# Side-chain recognition between a nanobody and Fas apoptotic inhibitory molecule 1

The surface that this nanobody covers on Fas apoptotic inhibitory molecule 1, a protein from Euteleosteomorpha, is built mostly from loops. One is rich in threonine, another displays aromatic and aliphatic side chains around a lysine, and a third runs through serine and glycine. The structures and binding outcomes described here all come from computation, with nothing measured.

Target sequence, possibly a single domain: MSGDLVGVWEVALSDGVHRIEFEHGTTTGKRVIYIDGKEIVRRDWMFKLVGKETFNVGSVDTKATINIDAVSGFAYKYTLEINGKSLKTYM

Starting nanobody: EVQLVESGGGLVQPGGSLRLSCAASGRLSNVNAMGWYRQAPGKGRELVAGIRVRSGSAGYADSVKGRFTISRDNAKNTLYLQMNSLRPEDTAVYYCAFYLLYRLSGKYIEYDYWGQGTLVTVSS

Here is the predicted structure of the unmutated complex.
Amino acid sequence: MSGDLVGVWEVALSDGVHRIEFEHGTTTGKRVIYIDGKEIVRRDWMFKLVGKETFNVGSVDTKATINIDAVSGFAYKYTLEINGKSLKTYM
Amino acid sequence: EVQLVESGGGLVQPGGSLRLSCAASGRLSNVNAMGWYRQAPGKGRELVAGIRVRSGSAGYADSVKGRFTISRDNAKNTLYLQMNSLRPEDTAVYYCAFYLLYRLSGKYIEYDYWGQGTLVTVSS
């Protein structure tokens, strides 16, 4: 549900600005990615709680990657990379 | 020092059942999740079922939902996989895996323990 929202990015690409939203559930490992409000990735249960999700954004399928890293026993860090270049974190 | 040992594999007819067990030979702390993976000949290793240790939440591959059940014995640190209604496509080597997420020298580290595997053959 919306209570697992952990990342929001706005990315300016050749076809306009896209909003990327990321949900992560630390009990199930759930990962959900929305682009401009549309769900494009859903993993309801993941064995590992950290890792990467790579997906396409925009009209020319620009590669994006969300990285999930542990910071403490109960806290995670989420970063977005576009074409291999990291963006600054939350807006 | 710590080893995961699977047992319970074997040859079974389609529609049959098997129960896999996985026991740790030593003490493990900070286990985040336990699970079963399988690898069929010529294919990559895939997650079959997992359980989050703290919450008891379980997840299953779509291909086994309703047929397989993962469980654990908290007192014995033993993981089980009950496999019912077995099909030829379930034939694979099944691996037990424990996922650890722990703190070392001020940072968090993930580590996996894997068993040696137990063969399950479903033959018509």

Residues are numbered sequentially along each chain, without an antibody numbering scheme. At the start, binder residues A33, Y37, L47, A97 and Y99 surround target F47. The binder's CDR2 lies by target T27 and W45, while its CDR3 reaches target K48 and the stretch from A70 to G73. Each mutant is made from the running best and compared with it.

## The flanks of the site

The first mutant carries E110->D in CDR3, where the glutamate only grazes target K48 and V50. Computed binding goes up, and this mutant becomes the running best. The aspartate forms a salt bridge with K48 and rests against V50. With one methylene fewer, it probably holds the same negative charge in a better place to meet the lysine.

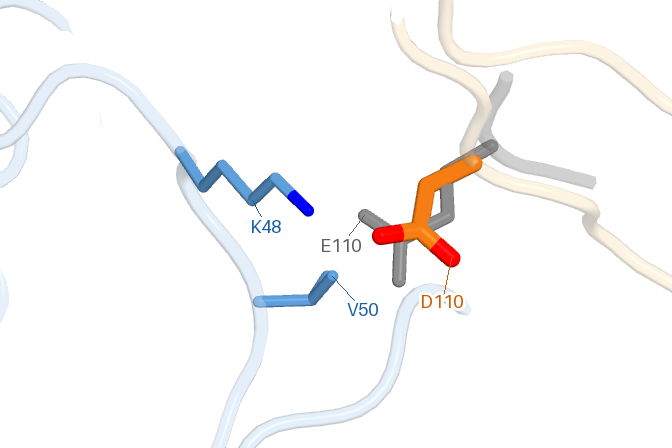
Binder E110->D beside target K48 and V50, with the old side chain in gray, the new one in orange and target residues in blue. These views use one predicted model apiece and draw its polar contacts as dashes; the text follows the consensus of the predictions, so the two can differ.

In CDR2, R54->S shortens an arginine that brushes target G73 and F74. Predicted binding is about the same, and the running best keeps its arginine. The serine makes no lasting contact with the target, which suggests that the original touch contributes little.

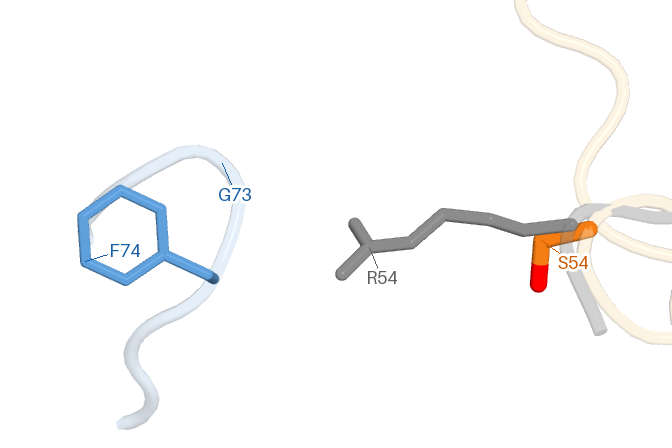
Binder R54->S near target G73 and F74.

## The F47 loop and its neighbours

One mutant combines G35->T, G59->T, F98->L and Y99->W. Binder G35 and F98 lightly touch target F47, G59 skims target W45, and Y99 lies against target F47 and K48. The predicted effect is strongly negative, and the set is dropped. No reliable binding arrangement emerges. Threonines may crowd spaces that glycines leave open, but the loss cannot be assigned to any one mutation.

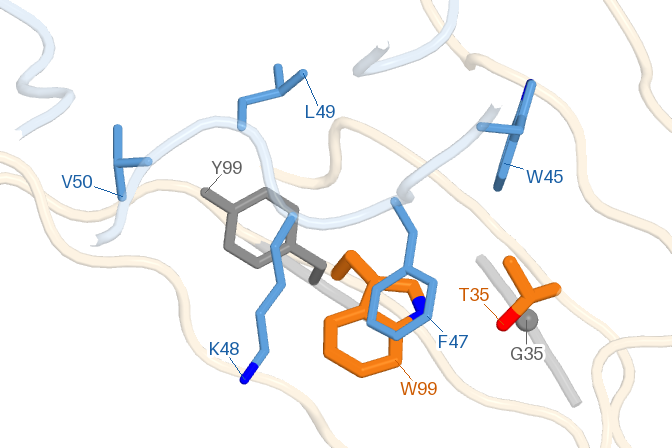
Binder Y99->W and G35->T with target W45, F47, K48, L49 and V50.

Y108->H alters a CDR3 tyrosine that covers target A70 through G73 and hydrogen-bonds to the G73 backbone. Computed binding holds roughly level, so the tyrosine stays. Histidine still covers A70, V71 and S72, and it bonds to the backbone of V71 and S72 instead. This loop seems to accept either polar ring.

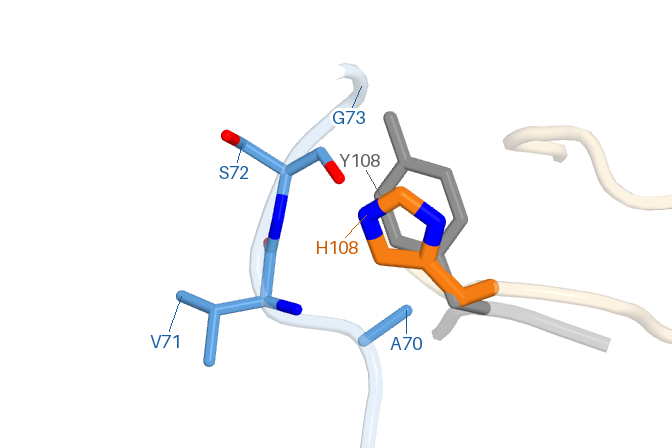
Binder Y108->H alongside target A70, V71, S72 and G73.

D110->W replaces the binder aspartate that pairs with target K48 and contacts V50. The mutant is predicted to bind far more weakly and is set aside. Its placement on the target is uncertain. Tryptophan cannot form the salt bridge, and its bulk is probably awkward where a short acid fits.

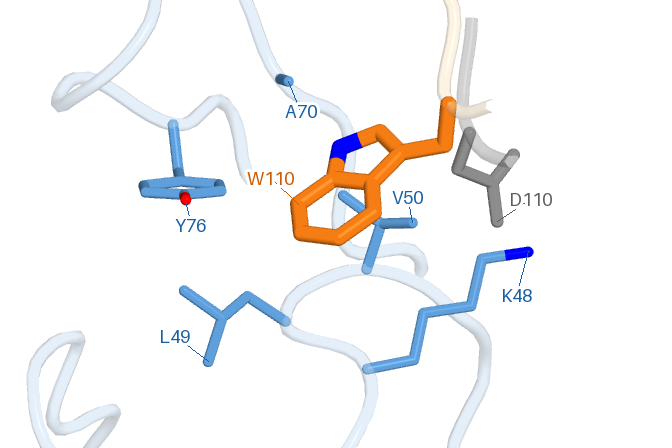
Binder D110->W with target K48, L49, V50, A70 and Y76.

G35->R puts a long, charged side chain on a CDR1 glycine at the fringe of target F47. Computed binding goes down sharply, and the glycine is retained. The model finds no convincing complex. Position 35 likely lines the cavity for F47, where arginine would both take up room and bury a charge.

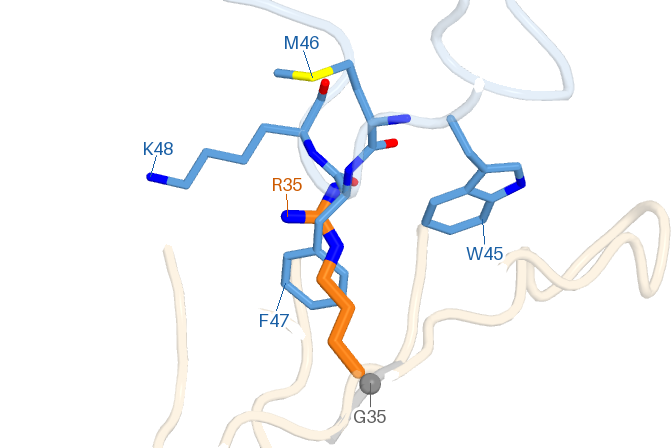
Binder G35->R, overlaid on the earlier design's pose, with target W45, M46, F47 and K48.

## Around the aromatic pair, W45 and F47

A58->L enlarges a CDR2 alanine that has only glancing contact with target W45. The predicted effect is neutral, and the mutation is not kept. Leucine touches W45 just as lightly, so its added hydrophobic surface apparently finds nothing to cover.

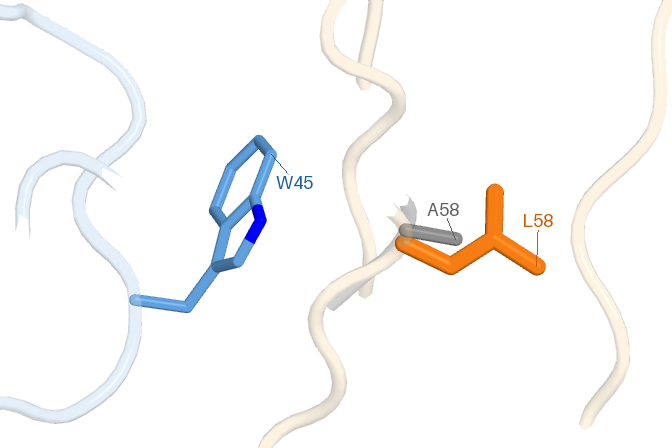
Binder A58->L next to target W45.

N32->M, A33->Y, S57->M and A97->M arrive together. Binder N32 grazes target L49, both alanines contact target F47, and S57 hydrogen-bonds to target W45. This mutant is predicted to bind much more weakly and is discarded. It has no dependable pose. Enlarging both alanines could overfill the space around F47, and methionine gives up the serine's hydroxyl, but these possibilities are not separated.

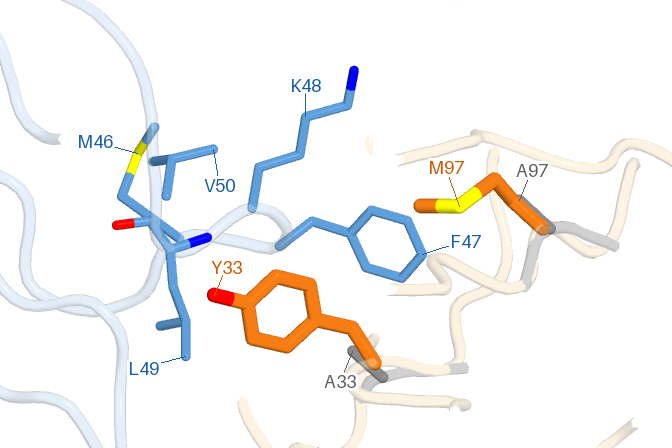
Binder A33->Y and A97->M, overlaid on the earlier design's pose, with target M46, F47, K48, L49 and V50.

Y99->F removes the hydroxyl from the CDR3 ring that lies against target F47 and K48. Computed binding goes down, so the running best is unchanged. Phenylalanine keeps both contacts and even adds target V50, which leaves the loss unexplained by contacts alone. A wholly nonpolar ring may be less suited to the lysine's surroundings.

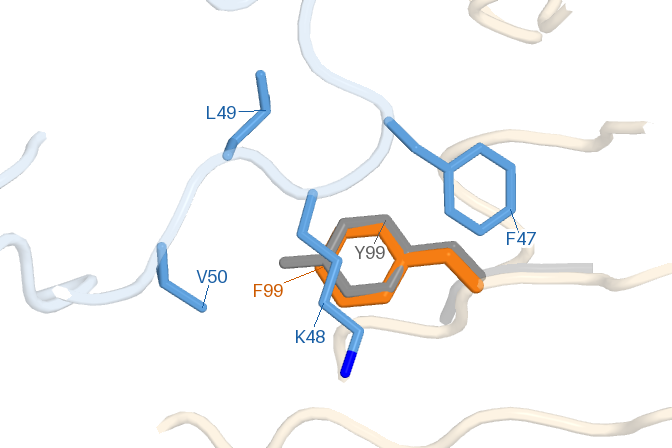
Binder Y99->F facing target F47, K48, L49 and V50.

A58->T offers a small polar side chain where the binder's alanine skims target W45. Predicted binding scarcely moves, and alanine remains. Threonine makes the same faint contact. Taken with the leucine result, this suggests that position 58 has little say in recognition.

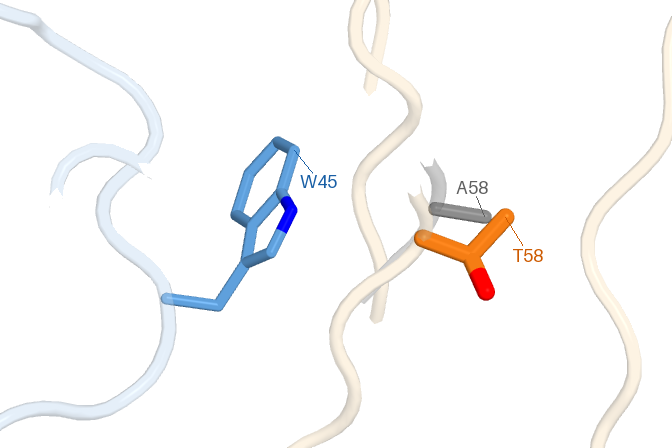
Binder A58->T next to target W45.

Y99->R exchanges the binder tyrosine beside target F47 and K48 for a basic residue. The predicted effect is negative and large, and the mutant is rejected. No trustworthy pose is found. A plausible cause is repulsion between the arginine and K48, added to the loss of the ring.

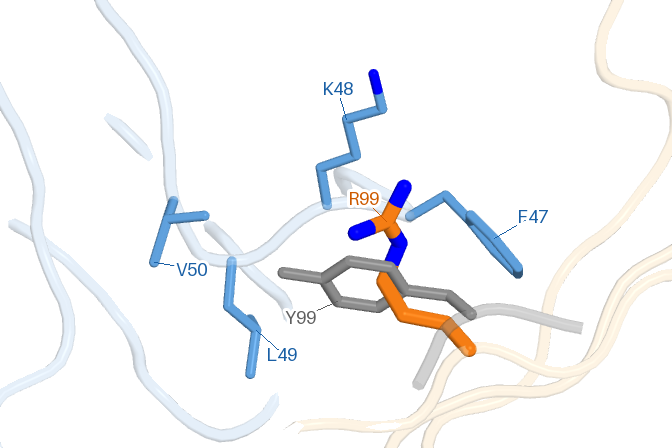
Binder Y99->R with target F47, K48, L49 and V50.

R52->T shortens a well-connected CDR2 residue. The arginine hydrogen-bonds to the backbone of target T27, M46 and F47, and it leans on target W45 and L49. Computed binding goes down steeply, so R52 stays. The complex is no longer modelled with confidence. Threonine is probably too short either to make those bonds or to compensate by filling the hydrophobic space.

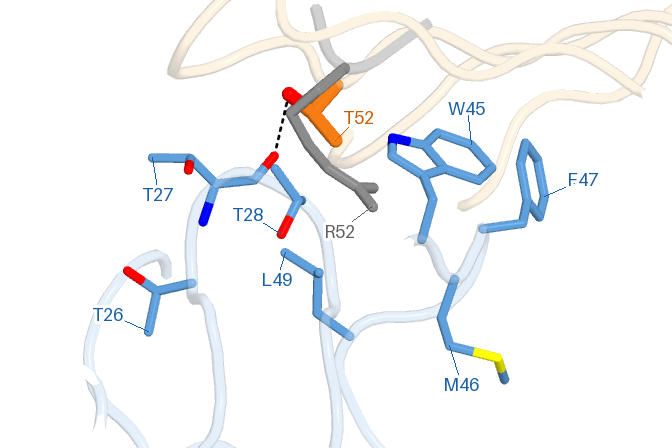
Binder R52->T among target T26, T27, T28, W45, M46, F47 and L49.

## The CDR3 face opposite K48

Y99->W now appears alone, replacing the binder tyrosine that contacts target F47 and K48. The mutant is predicted to bind far more tightly and becomes the running best. The indole keeps those partners and extends to target L49 and V50. Its broad face likely covers more of the loop while still offering a polar group. The earlier combination containing W99 therefore probably suffered from its other mutations, or from their interplay with this one.

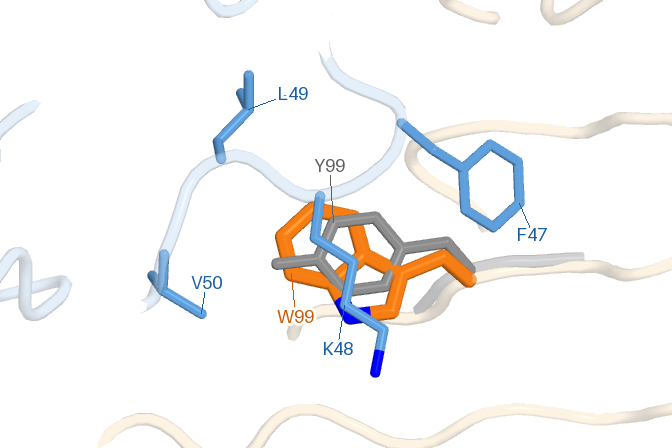
Binder Y99->W facing target F47, K48, L49 and V50.

D112->Q neutralizes a CDR3 aspartate that forms a salt bridge with target K48. Computed binding is essentially unchanged, and the mutation is not carried forward. Glutamine loses the bridge and settles against target F47. Either the new contact offsets the loss or this charge pair is worth little.

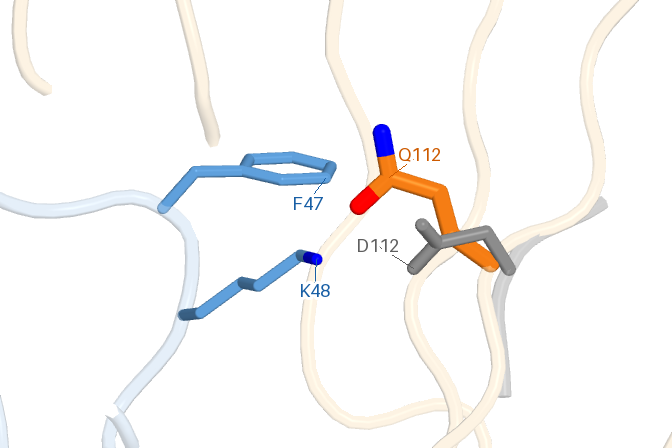
Binder D112->Q beside target F47 and K48.

W99->D trades the binder indole, which spans target F47 through V50, for a small acid. The predicted effect is negative, and tryptophan stays. The aspartate touches F47 and forms a salt bridge with K48. Elsewhere, binder N32 gains contact with L49, and binder D110 regains a bridge to K48 that is not steady alongside W99. These gains apparently fall short of replacing the ring's coverage.

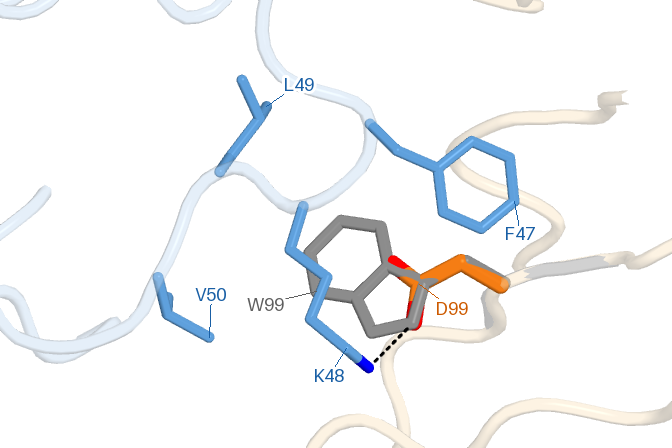
Binder W99->D facing target F47, K48, L49 and V50.

W99->K places a flexible amine where the same indole covers target F47, K48, L49 and V50. This mutant is predicted to bind far more weakly and is not kept. Its position on the target cannot be established. Both lysine and arginine fare badly here while aspartate preserves the complex, which points to a positive charge being unwelcome near K48.

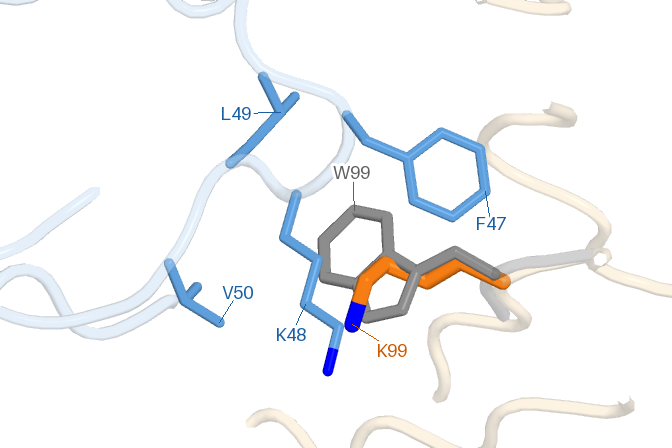
Binder W99->K, overlaid on the earlier design's pose, with target F47, K48, L49 and V50.

## Across the site, from T27 to A70

Another mutant joins G35->A, S57->D, A58->V and L101->I. Binder G35 grazes target F47, S57 hydrogen-bonds to target W45, A58 brushes W45, and L101 contacts target A70. Computed binding goes down, and the running best stands. A35 now meets F47, while binder L47 loses its contact with that ring. D57 lacks the hydrogen bond and only skims target T27, T28 and W45. V58 remains marginal, and I101 loosens against A70. Binder R52 and D112 gain packing with T27 and K48, respectively. The lost contacts may outweigh the new ones, though no single cause is isolated.

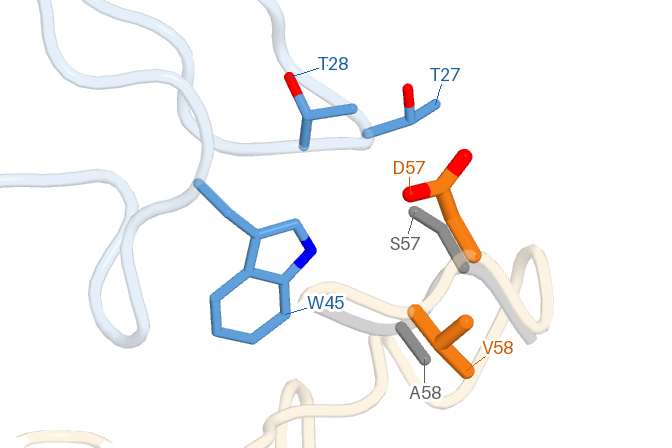
Binder S57->D and A58->V near target T27, T28 and W45.

G50->R, R52->P, A97->V and F98->W are combined next. Binder G50 lightly touches target W45, R52 bonds to the backbone of target T27, M46 and F47 and lies on W45 and L49, A97 contacts F47, and F98 grazes it. The predicted effect is heavily negative, and none of the mutations is retained. No credible complex results. Proline cannot donate the arginine's hydrogen bonds and the other residues all add bulk, so several causes are possible.

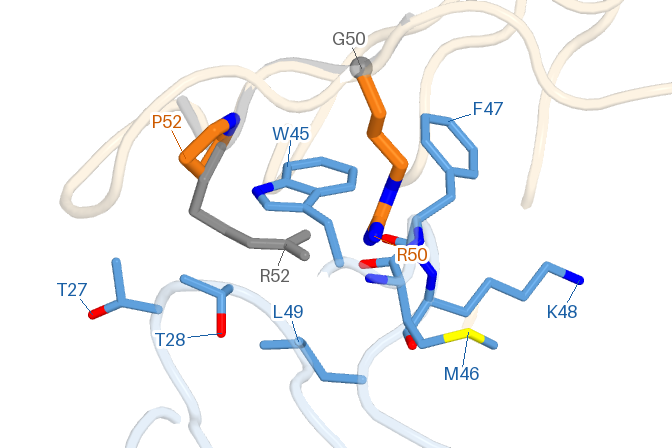
Binder R52->P and G50->R, overlaid on the earlier design's pose, with target T27, T28, W45, M46, F47, K48 and L49.

N32->L, R52->L, W99->D and D112->V make up a further mutant. Binder N32 brushes target L49, R52 bonds to the target backbone beside W45 and L49, W99 covers target F47 through V50, and D112 pairs with target K48. Computed binding goes up, making this the running best. L52 nestles among target T28, W45, F47 and L49, while L32 still only grazes L49. D99 contacts F47 and K48, and V112 lies against K48. Binder S55 now touches target T27 and hydrogen-bonds to its backbone, D110 regains its bridge to K48, and A97 loses contact with F47.

Leucine may supply hydrophobic packing that threonine could not, with S55 taking over some of the arginine's polar role. The credit belongs to the combination, however. W99->D alone lowers computed binding, so its effect appears either to depend on its companions or to be outweighed by them.

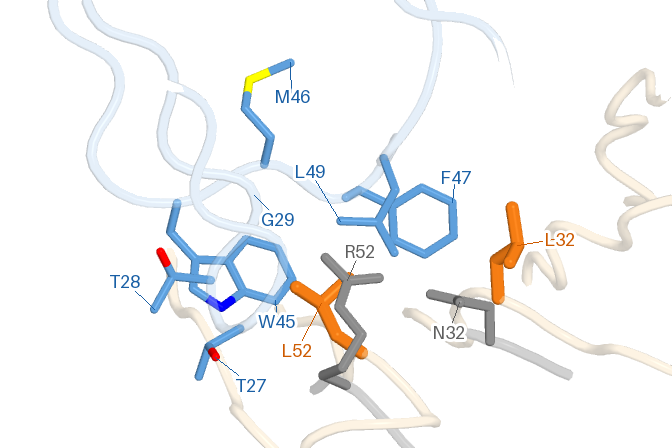
Binder R52->L and N32->L with target T27, T28, G29, W45, M46, F47 and L49.

## The whole interface

That last mutant is the best design overall. It differs from the start by N32->L, R52->L, Y99->D, E110->D and D112->V. Its interface is modelled with confidence, and it is predicted to bind far more tightly than the starting nanobody.

Final nanobody: EVQLVESGGGLVQPGGSLRLSCAASGRLSNVLAMGWYRQAPGKGRELVAGILVRSGSAGYADSVKGRFTISRDNAKNTLYLQMNSLRPEDTAVYYCAFDLLYRLSGKYIDYVYWGQGTLVTVSS

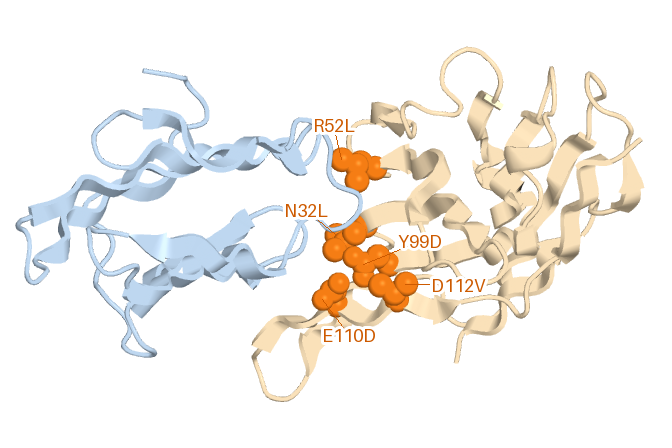
The whole final complex, with the target in pale blue, the binder in pale orange and side chains that differ from the start as orange spheres.

The predictions favor a roomy, hydrophobic seat for target F47, lined by binder A33, Y37 and L47, with small residues left at 35 and 97. Beside target W45, they favor keeping the hydrogen bond from binder S57. Position 52 can be arginine bonding to the target backbone or, in the final combination, leucine filling the space between W45, F47 and L49.

Near target K48, the predictions favor a short acid at binder 110, whereas 112 can do without its charge. Tryptophan is the best single substitution at 99, and aspartate comes out ahead of it only in company. Binder L101 and a polar ring at 108 cover the target from A70 to S72, while 54 and 58 tolerate the single changes tried. The choices that the predictions most clearly disfavor are a positive charge at 99, arginine at 35, threonine at 52, tryptophan at 110, and combinations that add bulk around F47.